Antibody mutations at the interface with a DUF982 protein

The target is a DUF982 domain-containing protein from Hyphomicrobiales.

Target sequence: MSERTFEIPVFVRAAEGLIQEIACLEDACDFLDEWPKHRRGVIYETAKRACHRAFDGLMTLKAARDAFAGFARSARILEDVSTAVPWVAGKAGETGGVAA

Starting antibody Fv, numbered sequentially along each chain: VH: EVQLVQSGAEVKKPGSSVKVSCKASGGSFSRYLYSWVRQAPGQGLEWMGVINPIKGILNYAQKFQGRVTITADESTSTAYMELSSLRSEDTAVYYCARADVNSGVLESWGQGTLVTVSS VL: NFMLTQPHSVSESPGKTVTISCTRSSGSIRLKRIQWYQQRPGSAPTTVIYENNKRPSGVPDRFSGSIDSSSNSASLTISGLKTEDEADYYCQSFHRSRLLFVFGGGTKLTVL

Here is the predicted structure of the unmutated complex.
Amino acid sequence: MSERTFEIPVFVRAAEGLIQEIACLEDACDFLDEWPKHRRGVIYETAKRACHRAFDGLMTLKAARDAFAGFARSARILEDVSTAVPWVAGKAGETGGVAA
Amino acid sequence: EVQLVQSGAEVKKPGSSVKVSCKASGGSFSRYLYSWVRQAPGQGLEWMGVINPIKGILNYAQKFQGRVTITADESTSTAYMELSSLRSEDTAVYYCARADVNSGVLESWGQGTLVTVSS
Amino acid sequence: NFMLTQPHSVSESPGKTVTISCTRSSGSIRLKRIQWYQQRPGSAPTTVIYENNKRPSGVPDRFSGSIDSSSNSASLTISGLKTEDEADYYCQSFHRSRLLFVFGGGTKLTVL
Repeated sequence: MSERTFEIPVFVRAAEGLIQEIACLEDACDFLDEWPKHRRGVIYETAKRACHRAFDGLMTLKAARDAFAGFARSARILEDVSTAVPWVAGKAGETGGVAA
Repeated sequence: EVQLVQSGAEVKKPGSSVKVSCKASGGSFSRYLYSWVRQAPGQGLEWMGVINPIKGILNYAQKFQGRVTITADESTSTAYMELSSLRSEDTAVYYCARADVNSGVLESWGQGTLVTVSS
Repeated sequence: NFMLTQPHSVSESPGKTVTISCTRSSGSIRLKRIQWYQQRPGSAPTTVIYENNKRPSGVPDRFSGSIDSSSNSASLTISGLKTEDEADYYCQSFHRSRLLFVFGGGTKLTVL
């Protein structure tokens, strides 16, 4: 079984109010790879390094998840999960929206 | 074991539209993504878009944004791809493929539908 | 976004080993899910490797996949080449959160 899945996903706000679910190291790495280069500071680099270290077994998945959440908080995109939110996964569309 | 059966070959005039169907059998239709990939003669695979049928979540390749519409009908286990404003460059074999929602591996492919656009 | 670059063609003799590369233009390939497809003329593609190095049931173990972080590339290796391996081969990557599929340009393998 792939054990790179976070025990608790991190949810982030994408463009147009869509919420993306970051559920594993691969999702986190994909998100970080697309983050604008001019916004890549120390907290970004810490999160990136944590994800790679966790992939190598040198850090726990929880620690990497928390580092990514810290990056998301610093970037002001962290979404606190609410039990009232029926859809926590990101939705895609013609340029990033969905027909739902 | 799933099988994807696509609608038959079509010949179209420039400026028209084509709608290709992809019927899935032998499994839970809504547990997968349905991706559309085309291949012009002598060319490589070109991804067009994908739908998650139950959640209605989809994405289109930027090249086809505005011309492609992908839909799914869970009651008939059928995915659809419609391409509008056809040009001769759209002549290709159009494939539907079923993807695993986590890995994105295209596990099963339809037989392909040849769409020929000629004046 | 990123691109996957493959050589246009490769050739090798029966019984030998060939490696087809797939280089990712940005972001580390190490934490990605890379698939490989085989397509024979007139047929739909079929999966020969998924999730970097896994083989579907029925794919011979002479097909293998690997990742090289230093060159930021994935590789498909086919040992003990047979004439039936002559086909086009495509790598593919998936961005799960965005539902984005990216294919390499394809590599024509000729077995001479």

All structures and binding effects described here are computed, and none has been measured.

The first candidate carries two VL mutations, L to M at position 31 in CDR-L1 and S to A at position 97 in CDR-L3. L31 rests against target C29, H52 and F55, and S97 against target Q20. The candidate's affinity is estimated to be higher than that of the starting design. M31 keeps the leucine's partners and also reaches target L25, while A97 only grazes the target. Flexible methionine may fit this largely nonpolar patch well, but the pose shifts and neither mutation can be credited alone. This candidate becomes the template, the design on which further mutations are made.

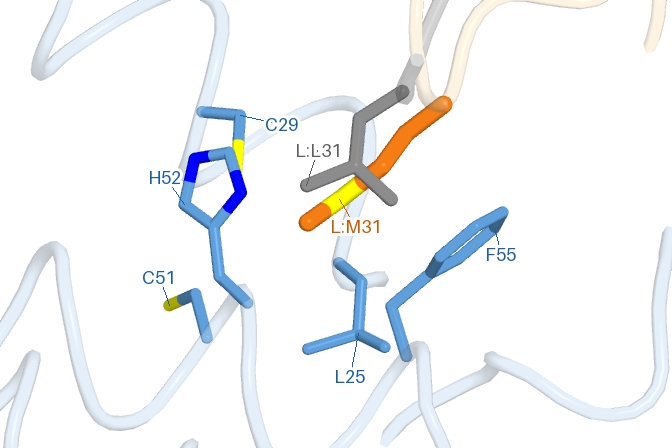
VL L to M at position 31, with the old side chain in gray, the new one in orange and target L25, C29, C51, H52 and F55 in blue. These views use one predicted model apiece and draw its polar contacts as dashes; only those that persist from model to model count as bonds in the text.

The next candidate combines R to N at VH position 31 with H to Q at VL position 95. R31, in CDR-H1, has no lasting target contact, whereas H95, in CDR-L3, lies against target D30 and hydrogen bonds to E34. When modeled, the pair appears to enhance binding, and both mutations enter the template. Q95 stays against D30 without the hydrogen bond. Target E34 also loses a salt bridge to VL R98 and gains a backbone hydrogen bond from VL N1. These exchanges do not readily explain the gain.

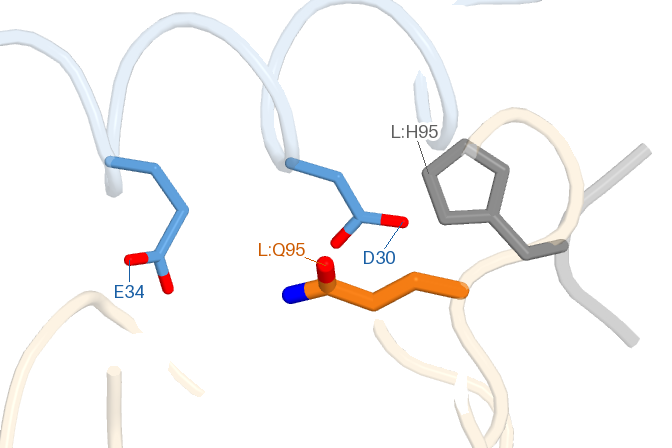
VL H to Q at position 95, beside target D30 and E34.

N to Y at VH position 102, in CDR-H3, is now paired with A to N at VL position 97. N102 has no steady partner, and A97 brushes target Q20, E21, I22 and D27. This candidate is predicted to underperform the template. Y102 finds no partner either, while N97 meets Q20 and hydrogen bonds to it. Asparagine might cost more to strip of water than its bond repays, although the VH mutation could also be responsible.

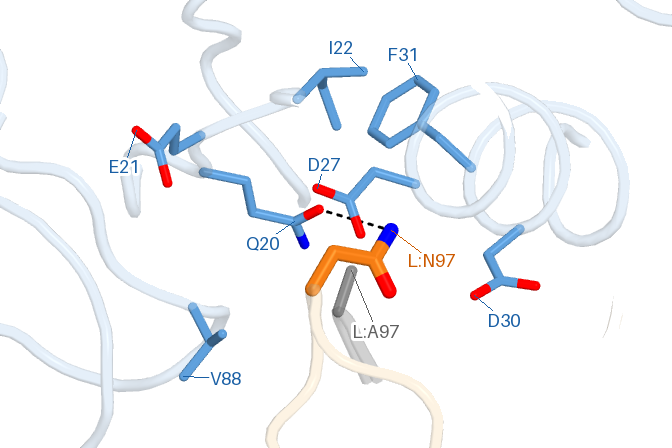
VL A to N at position 97, among target residues including Q20, E21, I22 and D27.

Another candidate makes the single reversal M to L at VL position 31, where methionine touches target C29, H52 and F55. Its computed binding is on par with that of the template, which keeps M31. Leucine contacts C29 and F55, and VL R30 settles against H52. Either hydrophobic side chain seems adequate, hinting that VL A97 contributed to the first candidate's gain.

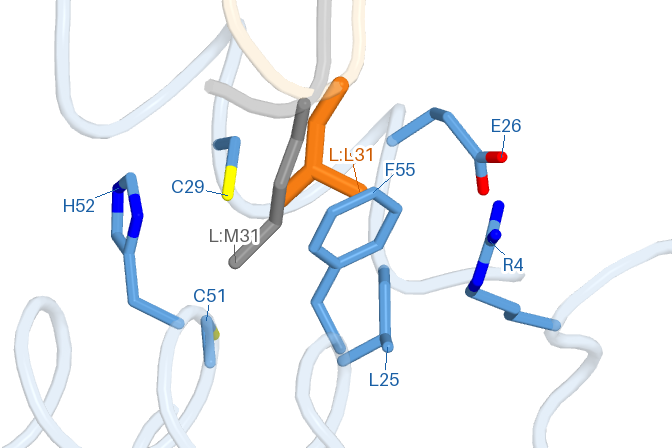
VL M to L at position 31, with the target patch around C29, H52 and F55.

K to N at VL position 32, in CDR-L1, replaces a lysine that forms salt bridges with target D30 and D33. Affinity is estimated to be close to the template's, and K32 stays. N32 scarcely reaches D30, but in the shifted pose VL R24 pairs with target E34 and VL S28 makes a backbone hydrogen bond to D33. These interactions may offset the lost bridges.

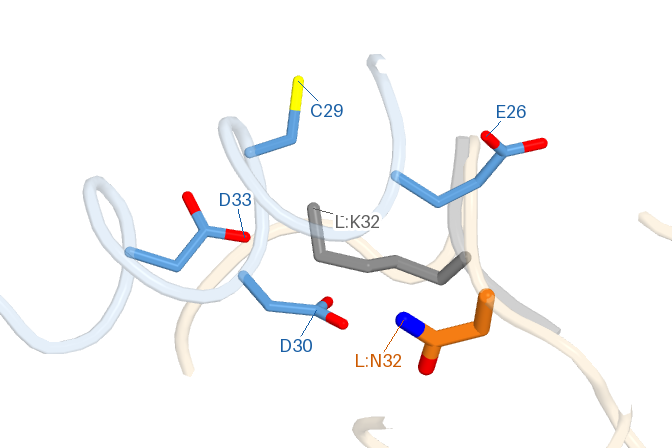
VL K to N at position 32, near target E26, C29, D30 and D33.

Two VL mutations follow, M to D at position 31 and A to G at position 97. M31 sits on target C29, H52 and F55, while A97 skims the surface around target Q20. In the model, the pair appears to impair binding severely. G97 makes a backbone hydrogen bond to Q20. D31 lies against C29 and F55, with its negative charge near target D33. Charge repulsion and the burial of a carboxylate are plausible causes, though glycine may also loosen its loop.

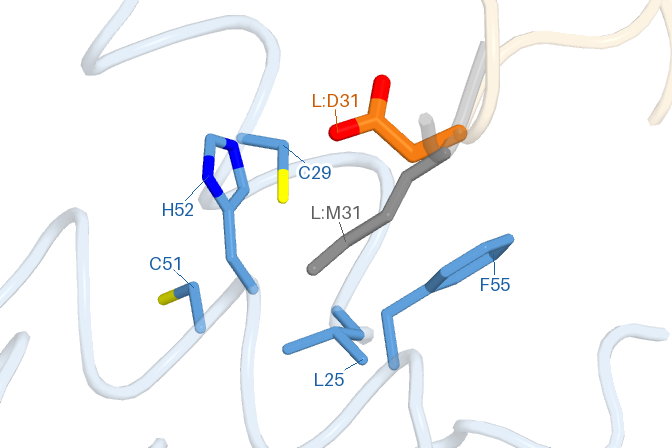
VL M to D at position 31, facing target L25, C29, C51, H52 and F55.

The next VL pair is R to F at position 30, in CDR-L1, and R to N at position 96, in CDR-L3. R30 hydrogen bonds to target H52, leans on F55 and forms a salt bridge with D56, while R96 bridges to target D27. The candidate is predicted to underperform the template by a wide margin. F30 nestles against H52 and F55, but N96 hardly reaches D27, and both salt bridges vanish. Removing both positive charges is probably costly against this acidic surface, although the shares of the loss cannot be separated.

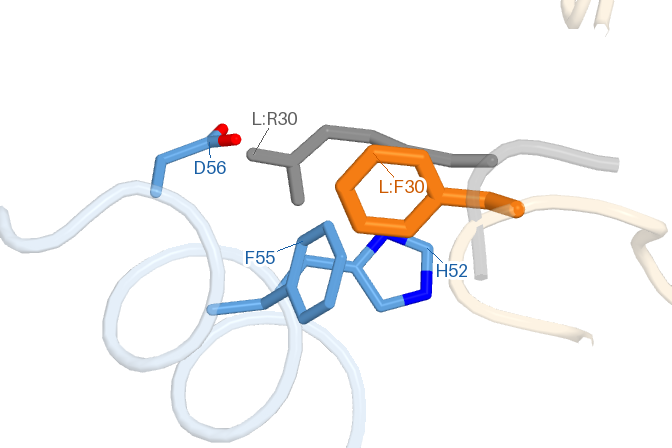
VL R to F at position 30, with target H52, F55 and D56.

R to H at VL position 33 alters a CDR-L1 residue that forms a salt bridge with target E26. Predicted binding is level with the template's, so R33 remains. H33 hydrogen bonds to E26 and touches target M1, while VL K32 moves against E26. The salt bridge appears to be dispensable.

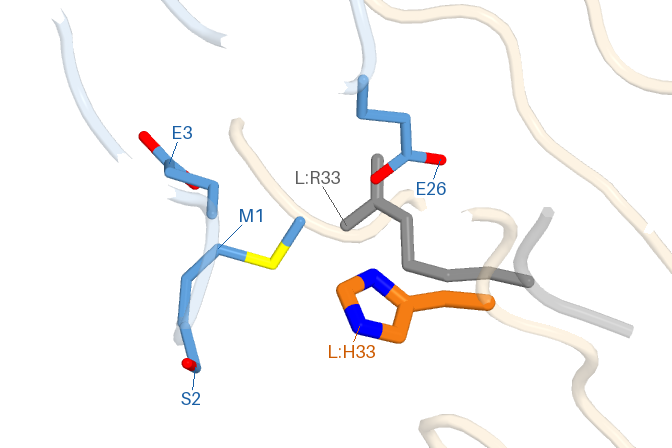
VL R to H at position 33, near target M1, S2, E3 and E26.

R to A at VL position 33 is then combined with R to H at VL position 98, in CDR-L3. R33 pairs with target E26, and R98 makes only glancing contact with target Q20 and E34. Affinity is estimated to be far lower than the template's. A33 has no stable contact, and H98 rests on E34. The contacts alone hardly account for so large a drop, but the combined loss of positive charge may weaken attraction to the target.

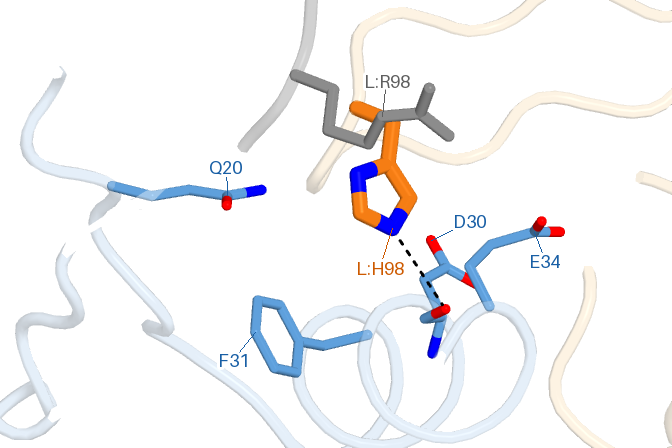
VL R to H at position 98, with target Q20, D30, F31 and E34.

R to H at VL position 30 revisits the arginine that engages target H52, F55 and D56. As modeled, the mutation appears to leave binding essentially unaffected, and it is not carried forward. H30 retains only the contact with F55. The bridge to D56 thus seems unnecessary, which points toward VL position 96 in the earlier double mutation, although phenylalanine at position 30 could carry its own penalty.

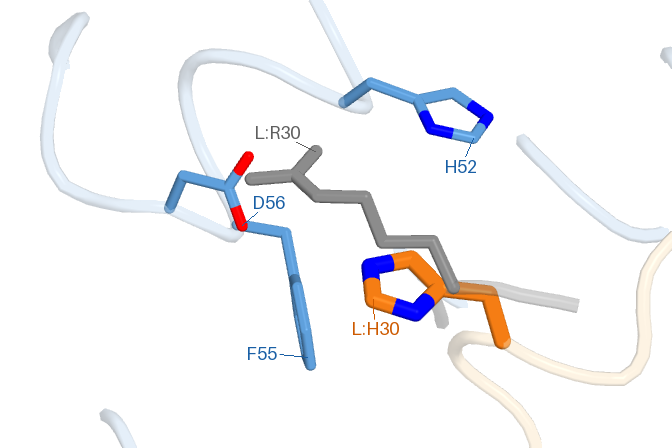
VL R to H at position 30, beside target H52, F55 and D56.

Q to Y at VL position 95 puts an aromatic ring where glutamine touches target D30. The candidate's computed binding parallels that of the template, which keeps Q95. Y95 lies against target D30 and E34, hydrogen bonding to E34 and to the D30 backbone. Elsewhere, VL N1 loses its bond to E34, and VL K32 trades its bridge with target D33 for one with E26. The gains and losses may cancel.

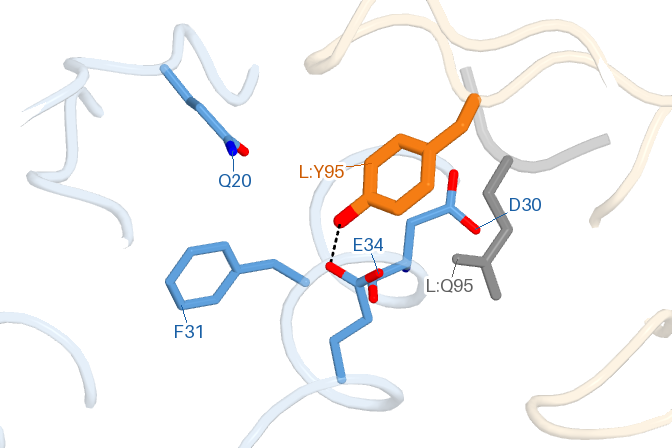
VL Q to Y at position 95, with target Q20, D30, F31 and E34.

R to N at VL position 33 again replaces the partner of target E26. Binding is expected to be on par with the template's, and the template is unchanged. N33 makes no persistent contact, while VL Q95 gains a hydrogen bond to target E34. Since position 33 can lose its contact at little apparent cost, the mutation of VL R98 becomes the likelier source of the earlier large drop, alone or together with A33.

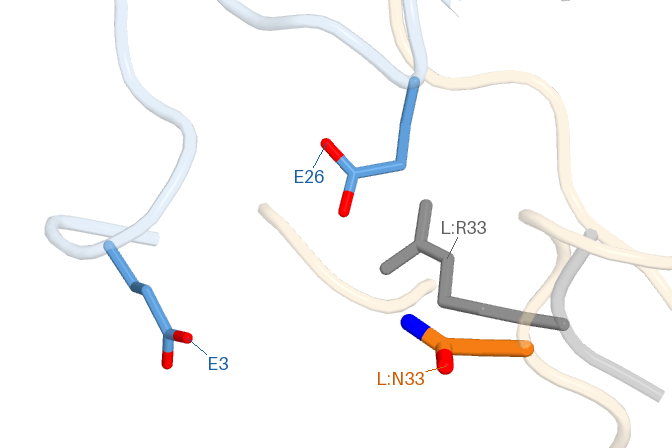
VL R to N at position 33, near target E3 and E26.

S to T at VH position 28, in CDR-H1, comes with Q to H at VL position 95. VH S28 has no steady partner, and Q95 rests on target D30. Affinity is estimated to be lower than the template's. T28 likewise makes no steady contact. H95 touches D30 and recovers its hydrogen bond to target E34, but VL N1 loses its own bond there and VL K32 loses its bridge to target D33. Both comparisons of histidine with glutamine favor glutamine, perhaps through the pose it permits, though each includes a VH mutation.

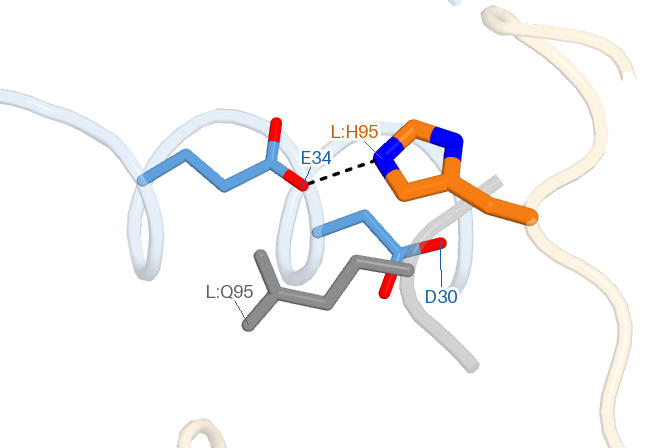
VL Q to H at position 95, beside target D30 and E34.

Within VL CDR-L3, F to M at position 94 accompanies R to T at position 96. F94 lightly brushes target E26 and D30, and R96 forms the salt bridge with target D27. The modeled pair appears to impair binding greatly. M94 has no lasting contact, and T96 only grazes D27. Both candidates lacking R96 fare very poorly, suggesting that its bridge matters, though losing F94 may also disturb the loop.

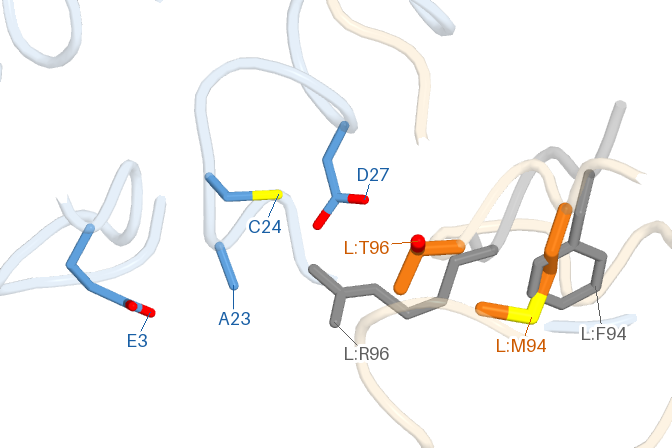
VL R to T at position 96 and F to M at position 94, with target E3, A23, C24 and D27.

S to E at VL position 28, in CDR-L1, replaces a serine in faint contact with target D33 and H52. This candidate is predicted to outperform the template and takes its place. E28 packs against H52, and as the pose shifts, VL Q95 gains a hydrogen bond to target E34 while VL R30 releases H52 and F55. The longer side chain probably reaches the histidine more easily, and its negative charge may suit that ring.

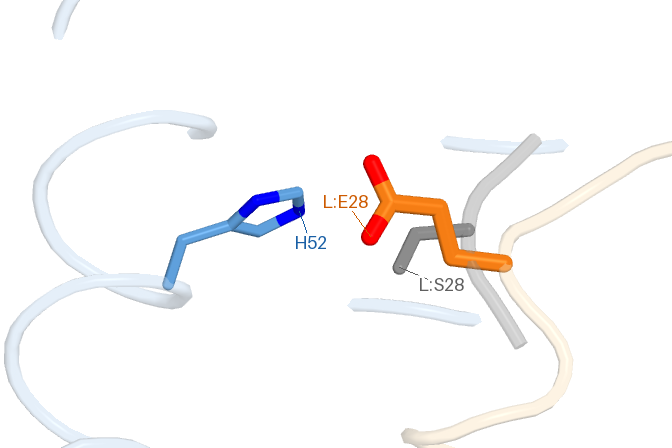
VL S to E at position 28, next to target H52.

This candidate is the best overall, with a confidently modeled interface and predicted binding far better than that of the starting design. It carries N31 in VH and E28, M31, Q95 and A97 in VL.

Final sequence: VH: EVQLVQSGAEVKKPGSSVKVSCKASGGSFSNYLYSWVRQAPGQGLEWMGVINPIKGILNYAQKFQGRVTITADESTSTAYMELSSLRSEDTAVYYCARADVNSGVLESWGQGTLVTVSS VL: NFMLTQPHSVSESPGKTVTISCTRSSGEIRMKRIQWYQQRPGSAPTTVIYENNKRPSGVPDRFSGSIDSSSNSASLTISGLKTEDEADYYCQSFQRARLLFVFGGGTKLTVL

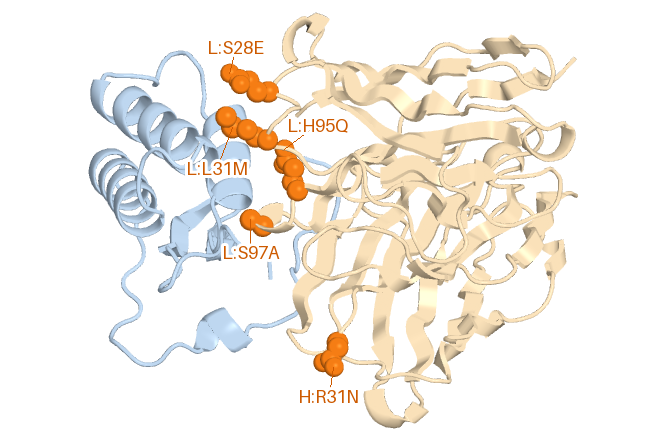
The whole final complex, with the target in pale blue, the binder in pale orange and side chains that differ from the start as orange spheres.

For this target, the predictions favor an interface carried mainly by CDR-L1 and CDR-L3, supported by VH G56, L58 and Y60 at the target loop containing A92 and G96. In VL, they favor methionine or leucine at position 31 against target C29 and F55, arginine at 96 opposite target D27, and glutamate at 28 against target H52. Glutamine or tyrosine suits VL position 95 near target D30 and E34, and a small alanine appears to suit 97. VL F94 and R98 are worth keeping, although the evidence for them, as for R96 and A97, comes from paired mutations.

The salt bridges from VL positions 30, 32 and 33 can each be given up with little predicted effect. The predictions argue against removing two VL arginines together, placing an acid at VL position 31, or choosing a side chain merely because it adds a hydrogen bond, since a shift in pose can take away as much elsewhere.